The target, a ferritin/DPS domain-containing protein from Eubacteriales: MTFEEKIKALNDLAIAWYSTSQADAIHEAIFRGQGLGKFADHCKEEAEEELEEAKKCTARVIALGGKPEYGFIPQEIHNDPKELLERWYKEFTEGGIASMNQLACSLADDAITRKMVEEFVAGEEGHCAWVAKHLAIIEKLGYDNYLLEMMDI

The starting binder, a nanobody (VHH): DVQLVESGGGLVQPGGSLRLSCAASGFTFNRYSMGWFRQAPGKEREFIGTISYYSKSEWYAVSEKGRFTISRDNSKNTLYLQMNSLRPEDTAVYYCARSSFGRFPFFFKYWGQGTLVTVSS

Backbone model:
């Protein structure tokens, strides 16, 4: 990748993940308010991880001598855990993780940026596995029993 | 539902120019990054370039730099591809694409049906 392409890619990731961090913080509040504290705890963890990852991208832009950018990508807010799980699964499996893997491949001559992106891929695969497991449990137990398991009342 | 409809394809001579359009509906156009791809017969789909929603920042595949220009008109919900100095190897079906759910800014999930561009004498 050229310098300009790399800076744009990192800034675009940062903007996206600052945006998803805010959305997942809102999801935490929504689901905690519904008494689904175990599900809300996951949304909290995701919001914190996304913020850290966005900050790593911005720090890397600065380290490379680029200029950090500001922006916002609109996010969908879901009031139902199953809808959110299905949306996440669709994003991960319908090319989202693959696009991050392709970005890592494009960074063959920048080991530090490539290693950072490879760690992002590993994190996204871990979250995808978590989502897939929860969707499978919903199929096995039924949604009402799943929600009972997600409560912390 | 997301709909993308490409138009403006056709037969053009080598060295000629062509402008493709992509009409978008079913989403808030000015909040999504858009991209152009192409697929020649028997080949995999090839990335041409992207234009971000929050600025007029553009990113092109290195091979297409200087010949192709991506632009958008948010008031008309329309994406454009200006192609200059066309060559026979530019013959392909050209696809308009919208970025996915915003988590993956380089991933394009929604696609049009494509418009055929044929470059031959």
């Amino acid at each position: 990748m050229t310098f300009e392409e790399k800076i744009k890619a990192l800034n675009d990731l940062a903007i996206a993940w600052y945006s998803t961090s805010q959305a997942d913080a809102i999801h935490e509040a929504i689901f905690r308010g519904q008494g689904l504290g175990k599900f809300a705890d996951h949304c909290k963890e995701e919001a914190e991880e996304e913020l850290e990852e966005a900050k790593k991208c911005t720090a890397r832009v600065i380290a490379l001598g680029g200029k950090p950018e500001y922006g916002f990508i609109p996010q969908e807010i879901h009031n139902d855990p199953k809808e959110l799980l299905e949306r996440w699964y669709k994003e991960f499996t319908e090319g989202g993780i693959a696009s991050m893997n392709q970005l890592a491949c494009s960074l063959a001559d920048d080991a530090i940026t490539r290693k950072m992106v490879e760690e992002f891929v590993a994190g996204e695969e871990g979250h995808c596995a978590w989502v897939a497991k929860h969707l499978a449990i919903i199929e096995k137990l039924g949604y009402d029993n799943y929600l009972l398991e997600m409560m912390d009342i | 539902d997301v709909q993308l409809v490409e138009s403006g394809g056709g037969l053009v001579q080598p060295g000629g120019s062509l402008r493709l359009s992509c009409a978008a509906s079913g989403f808030t156009f000015n909040r999504y990054s858009m991209g152009w791809f192409r697929q020649a017969p028997g080949k995999e789909r090839e990335f041409i370039g992207t234009i971000s929603y929050y600025s007029k920042s553009e990113w092109y595949a290195v091979s297409e730099k200087g010949r192709f220009t991506i632009s958008r008109d948010n008031s008309k919900n329309t994406l454009y591809l200006q192609m200059n100095s066309l060559r026979p190897e530019d013959t392909a079906v050209y696809y308009c694409a919208r970025s996915s759910f915003g988590r993956f800014p380089f991933f394009f999930k929604y696609w049009g049906q494509g418009t055929l561009v044929t470059v031959s004498s």

The site is mostly helical. On one side, the target's Lys8 and Asp12 lie among the nonpolar Ala9, Leu13 and Ala16. On the other, its charged Arg87, Lys90 and Glu91 lead into Phe92, Gly96, Ile97 and Met100. A target loop from Glu69 to Glu76 borders them. Numbering is sequential along each chain and follows no antibody scheme. All structures and binding outcomes here come from computation, not experiment.

## Step 1: Positions 54, 103 and 104

The starting nanobody has no reliable placement on the target, so its contacts are unknown. How does it fare with Y54K in CDR2, plus R103H and F104N in CDR3?

The variant is expected to be a weaker binder, and the start remains the current lead. It cannot be placed either, so no contacts explain the decline.

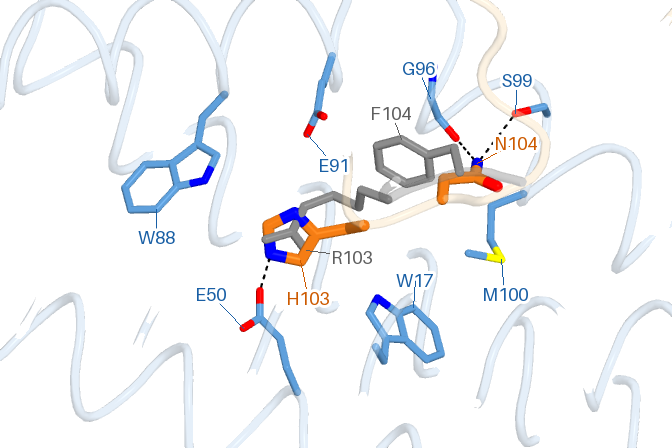
R103H and F104N near target Trp17, Glu50 and Met100, with old side chains in gray, new ones in orange and target residues in blue. These views use one predicted model apiece and draw its polar contacts as dashes; the text follows the consensus of the predictions, so the two can differ.

## Step 2: Position 109

K109E turns a positive CDR3 residue, whose partners are unknown, into a negative one. What does the reversal do?

It is predicted to be beneficial and is carried forward. The nanobody now takes a defined position, with Glu109 forming salt bridges to target Arg87 and Lys90 and packing against the latter. A lysine would probably be repelled by this positive pair.

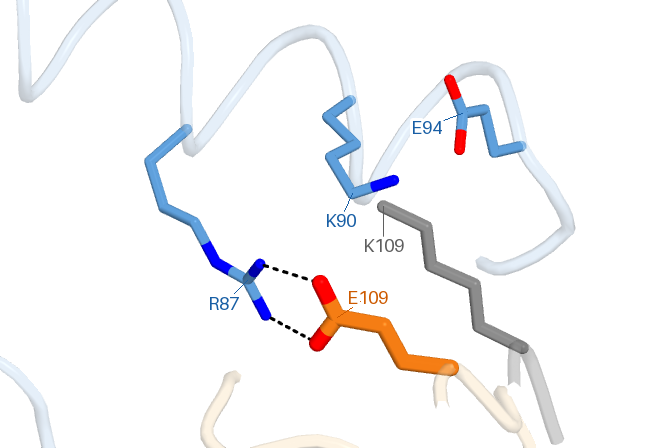
K109E beside target Arg87, Lys90 and Glu94.

## Step 3: Position 105

Pro105 in CDR3 rests against target Asp12, Leu13 and Ala16. What follows from P105H?

A weaker binder is expected, so proline stays. The complex can no longer be modelled with confidence. Proline's compact ring may both fit this helix face and hold the loop in shape, which a larger, polar histidine would do less well.

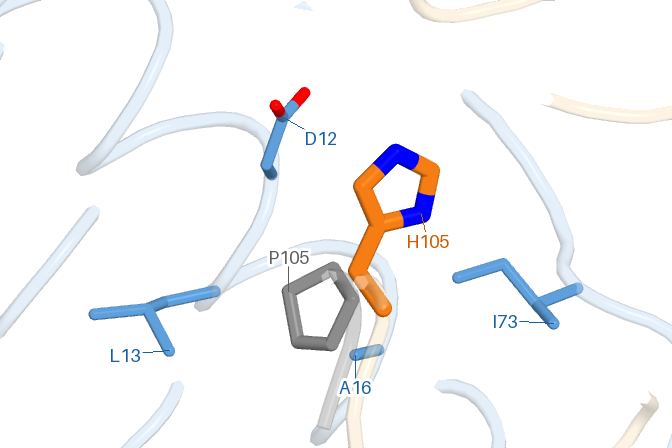
P105H with target Asp12, Leu13 and Ala16.

## Step 4: Positions 52, 104 and 107

Ser52 in CDR2 hydrogen-bonds to target Asp12. In CDR3, Phe104 sits among target Glu91, Phe92, Gly96, Ile97, Met100 and Glu124, while Phe107 covers target Glu91 and Glu94 through Gly96. What do S52R, F104N and F107S do together?

They are predicted to be strongly deleterious and are dropped. No dependable binding arrangement remains. Replacing both rings with small polar groups likely removes much of the packing, though the bulky arginine could share the blame.

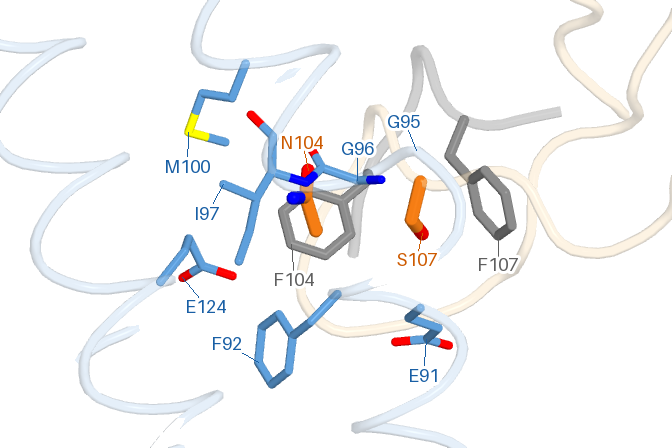
F104N and F107S among target Glu91, Phe92, Gly96 and Met100.

## Step 5: Position 102

Gly102 in CDR3 only brushes target Ala16, Thr20, Gln75 and Glu91. How does adding a ring through G102Y turn out?

The substitution is predicted to be deleterious, leaving the current lead in place. Tyr102 hydrogen-bonds to target Glu76 and packs against it, Arg87 and Glu91, while the binder's Phe101 backbone gains a bond to target Gln75. These gains do not explain the result; perhaps the loop needs glycine's flexibility.

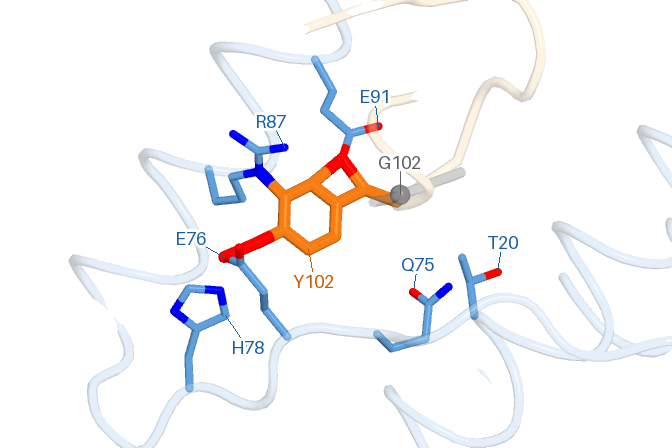
G102Y near target Gln75, Glu76, Arg87 and Glu91.

## Step 6: Position 104

The binder's Phe104 occupies the patch around target Phe92, Ile97 and Met100. What is the effect of F104S alone?

This variant is expected to be a weaker binder and is set aside. Its position on the target becomes uncertain, suggesting that the large nonpolar ring anchors CDR3 in a way that serine cannot.

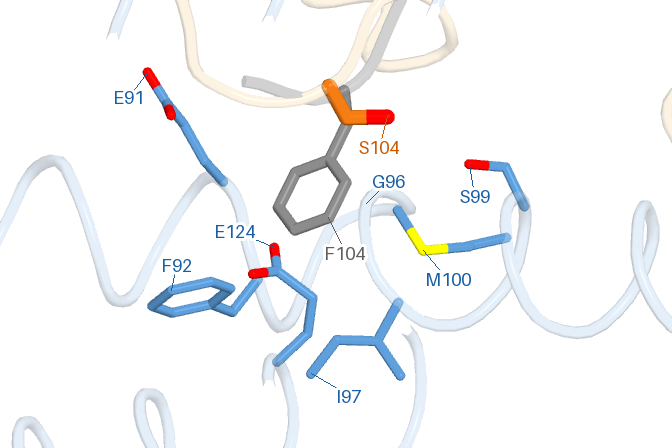
F104S amid target Phe92, Gly96, Ile97 and Met100.

## Step 7: Position 106

Phe106 in CDR3 lies against target Ala9, Asp12 and Leu13. What happens when F106Y adds a hydroxyl?

The result is expected to be a stronger binder and becomes the current lead. Tyr106 both packs against target Asp12 and hydrogen-bonds to it, a hydroxyl-carboxylate pairing that plausibly explains the gain. Elsewhere, the binder's Gly102 backbone bonds to target Gln75 and its Arg103 meets target Thr20, while its Tyr54 leaves target Glu69.

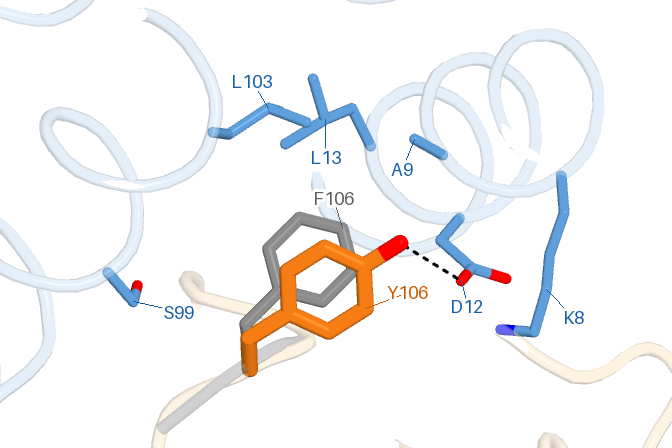
F106Y alongside target Ala9, Asp12 and Leu13.

## Step 8: Position 107

The binder's Phe107 now touches target Glu91, Glu94 and Gly95. What does the same addition, F107Y, do here?

It is predicted to be neutral, and the current lead stands. Tyr107 keeps those contacts and adds target Gly96, and the binder's Phe104 reaches target Ile97. However, the contacts just gained by binder Gly102 and Arg103 disappear, so gains and losses may cancel.

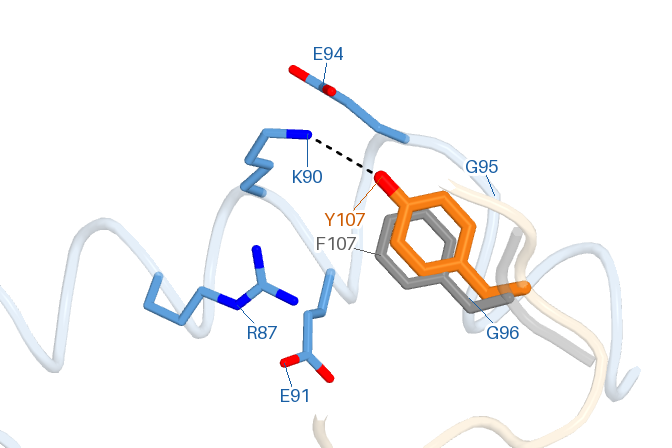
F107Y with target Glu91, Glu94, Gly95 and Gly96.

## Step 9: Positions 52, 57 and 106

In CDR2, Ser52 hydrogen-bonds to target Lys8 and Asp12, and Ser57 leans on that lysine. The binder's Tyr106 bonds to the same aspartate. How do S52N, S57T and Y106F fare?

The combination is predicted to be deleterious and is not kept. Asn52 and Thr57 preserve their predecessors' contacts, but Phe106 merely grazes target Ser99, and the binder's Trp59 loses target Leu103. Given step 7, the missing hydroxyl is a likely contributor.

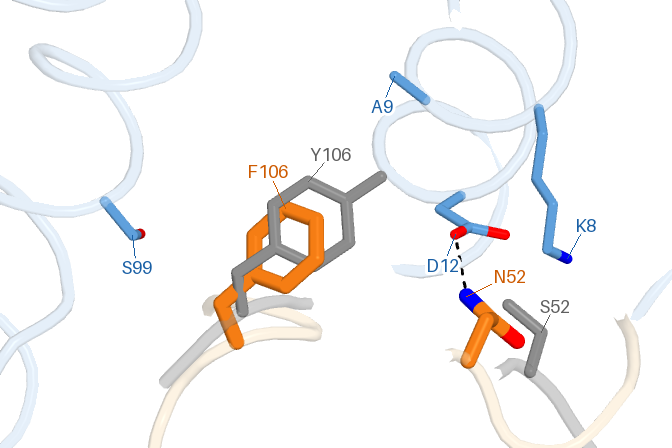
Y106F and S52N near target Lys8, Asp12 and Ser99.

## Step 10: Position 33

Ser33 in CDR1 has no lasting contact with the target. Does S33N matter?

A stronger binder is expected, and Asn33 joins the current lead. It makes only glancing contact with target Asp12, but the binder's Arg31 now packs against target Phe72 and Pro74 and bonds to the Phe72 backbone. CDR3 gives up backbone bonds to target Arg87 and Gln75, plus contact with Thr20. The benefit may be indirect, through a repositioned CDR1.

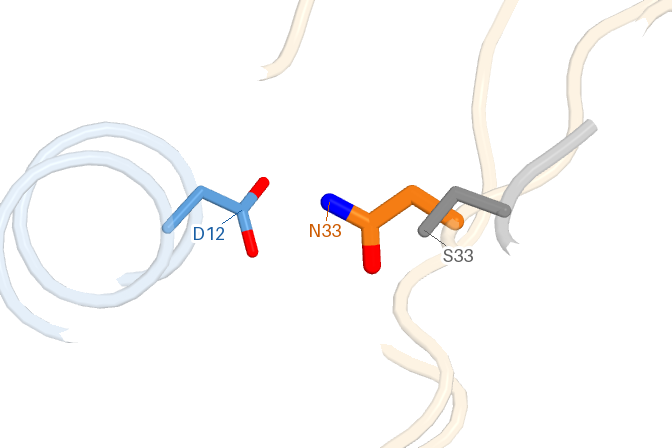
S33N beside target Asp12.

## Step 11: Position 107 with Asn33

In the current lead, Phe107 spans target Glu91, Glu94, Gly95 and Gly96. What does F107Y do in this setting?

Here it is predicted to be deleterious, so it is not adopted. Tyr107 retains the packing and hydrogen-bonds to target Lys90. The cost may lie elsewhere: binder Arg31 and Tyr106 lose packing with target Phe72 and Leu103, respectively, and the binder's Arg103 backbone loses its bond to target Glu91.

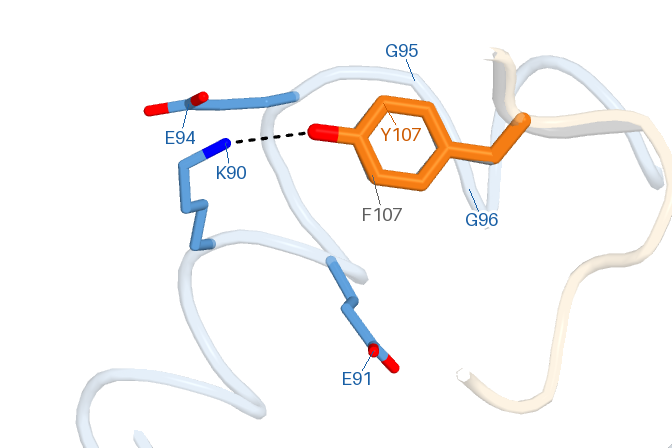
F107Y next to target Lys90, Glu91 and Glu94.

## Step 12: Position 105 revisited

The binder's Pro105 now contacts target Asp12 and Leu13. With Asn33 and Tyr106 present, how does P105H perform?

The variant is expected to be a much weaker binder and is discarded. Again it finds no trustworthy placement, supporting the idea that this position depends on proline's size or rigidity.

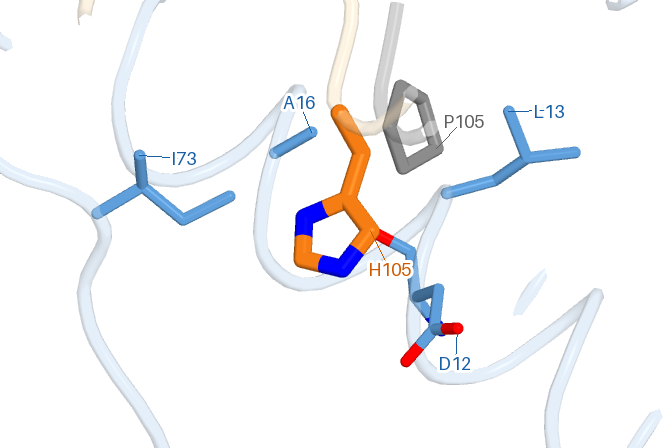
P105H near target Asp12, Leu13, Ala16 and Ile73.

## Step 13: Positions 58, 104 and 106

Glu58 in CDR2 skims target Glu5 and Lys8. In CDR3, Phe104 fills the patch around target Phe92, while Tyr106 touches target Ala9 and Leu103 and bonds to Asp12. What comes of E58W, F104T and Y106W?

Together they are predicted to be deleterious, and none is retained. Trp58 finds no steady partner, and Thr104 scarcely reaches target Gly96 and Met100. Trp106 contacts target Ala9, Leu13, Ser99 and Leu103 but lacks the Asp12 bond. Binder Arg103 gains a salt bridge to target Asp24, yet binder Arg31 loses target Phe72 and binder Ser52 its bond to Asp12. Lost ring packing and hydrogen bonds probably outweigh the additions.

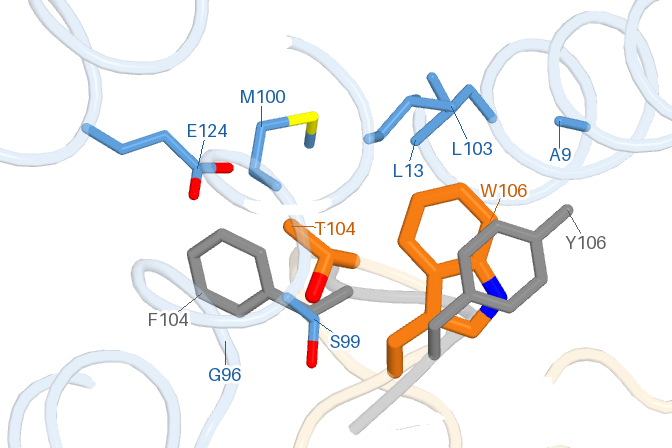
Y106W and F104T among target Ala9, Leu13, Met100 and Leu103.

## Step 14: Positions 50, 104 and 106

Thr50 in CDR2 lightly touches target Lys8, while the binder's Phe104 and Tyr106 hold the target's Phe92 patch and Asp12. What about T50V, F104V and Y106R?

A far weaker binder is expected, so the current lead is unchanged. With no credible complex, the cause is uncertain. Valine may be too small to replace the ring, and arginine may suit the nonpolar surroundings of target Ala9 and Leu103 poorly.

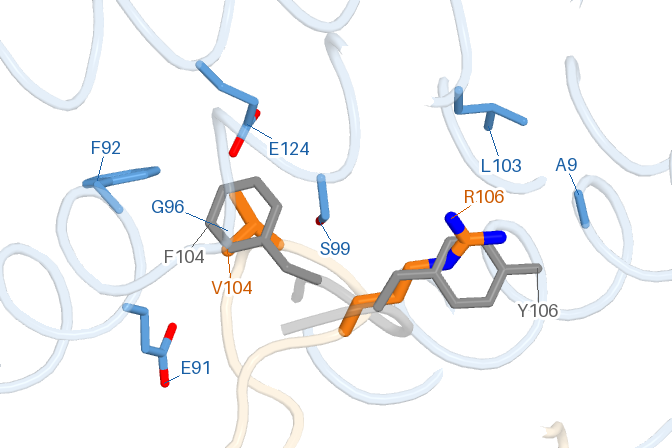
F104V and Y106R with target Ala9, Phe92, Gly96 and Leu103.

## Step 15: Positions 32, 101 and 107

Tyr32 in CDR1 rests on target Pro74. In CDR3, Phe101 touches target Glu76 and bonds through its backbone to target Gln75, while Phe107 covers target Glu91 and Glu94 through Gly96. What do Y32G, F101G and F107Y yield?

The set is predicted to be beneficial, and all three are kept. Gly32 has no steady contact, Gly101 preserves the backbone bond, and Tyr107 packs as phenylalanine did. Binder Tyr53 gains target Ile73, while binder Arg31 loses target Phe72 and binder Tyr54 its bond to the target's Lys8 backbone. These contacts do not readily explain the gain. Less bulk may let the loops settle, but no single substitution can be credited.

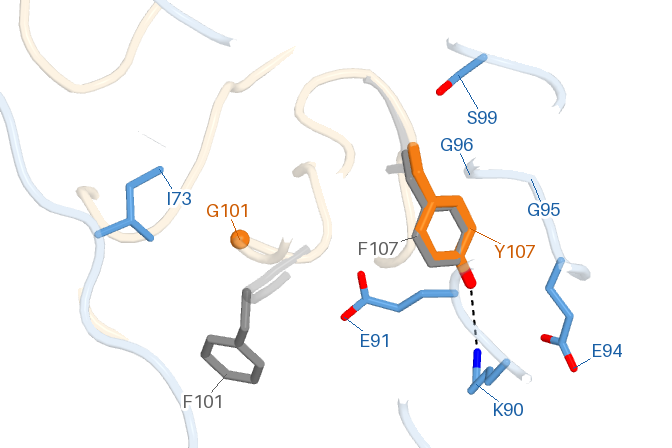
F107Y and F101G near target Ile73, Glu91, Glu94 and Gly96.

## The resulting design

The best design overall carries Y32G, S33N, F101G, F106Y, F107Y and K109E. Its interface is confidently modelled, and it is expected to be a far stronger binder than the start.

Its sequence: DVQLVESGGGLVQPGGSLRLSCAASGFTFNRGNMGWFRQAPGKEREFIGTISYYSKSEWYAVSEKGRFTISRDNSKNTLYLQMNSLRPEDTAVYYCARSSGGRFPYYFEYWGQGTLVTVSS

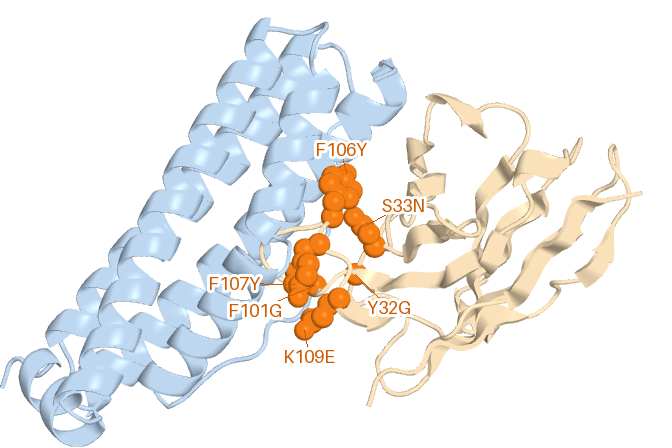
The whole final complex, with the target in pale blue, the binder in pale orange and side chains that differ from the start as orange spheres.

## What this target wants

The predictions favor an interface carried by CDR3. That means a large aromatic Phe104 against target Phe92, Ile97 and Met100, a compact Pro105 against target Leu13, a Tyr106 hydroxyl for target Asp12, and an acidic Glu109 facing target Arg87 and Lys90. Position 107 takes an aromatic ring, with the value of tyrosine apparently depending on context.

In the final model, binder Arg103 also forms salt bridges with target Glu46, Glu50 and Glu124, though it is never varied alone. Binder Asn33, Ser52 and Tyr54 add hydrogen bonds to target Asp12, so polar donors appear to suit that spot.

On the binder, the predictions disfavor smaller side chains at 104, histidine at 105, tyrosine at 102, lysine at 109, and replacements at 106 that give up the bond to target Asp12.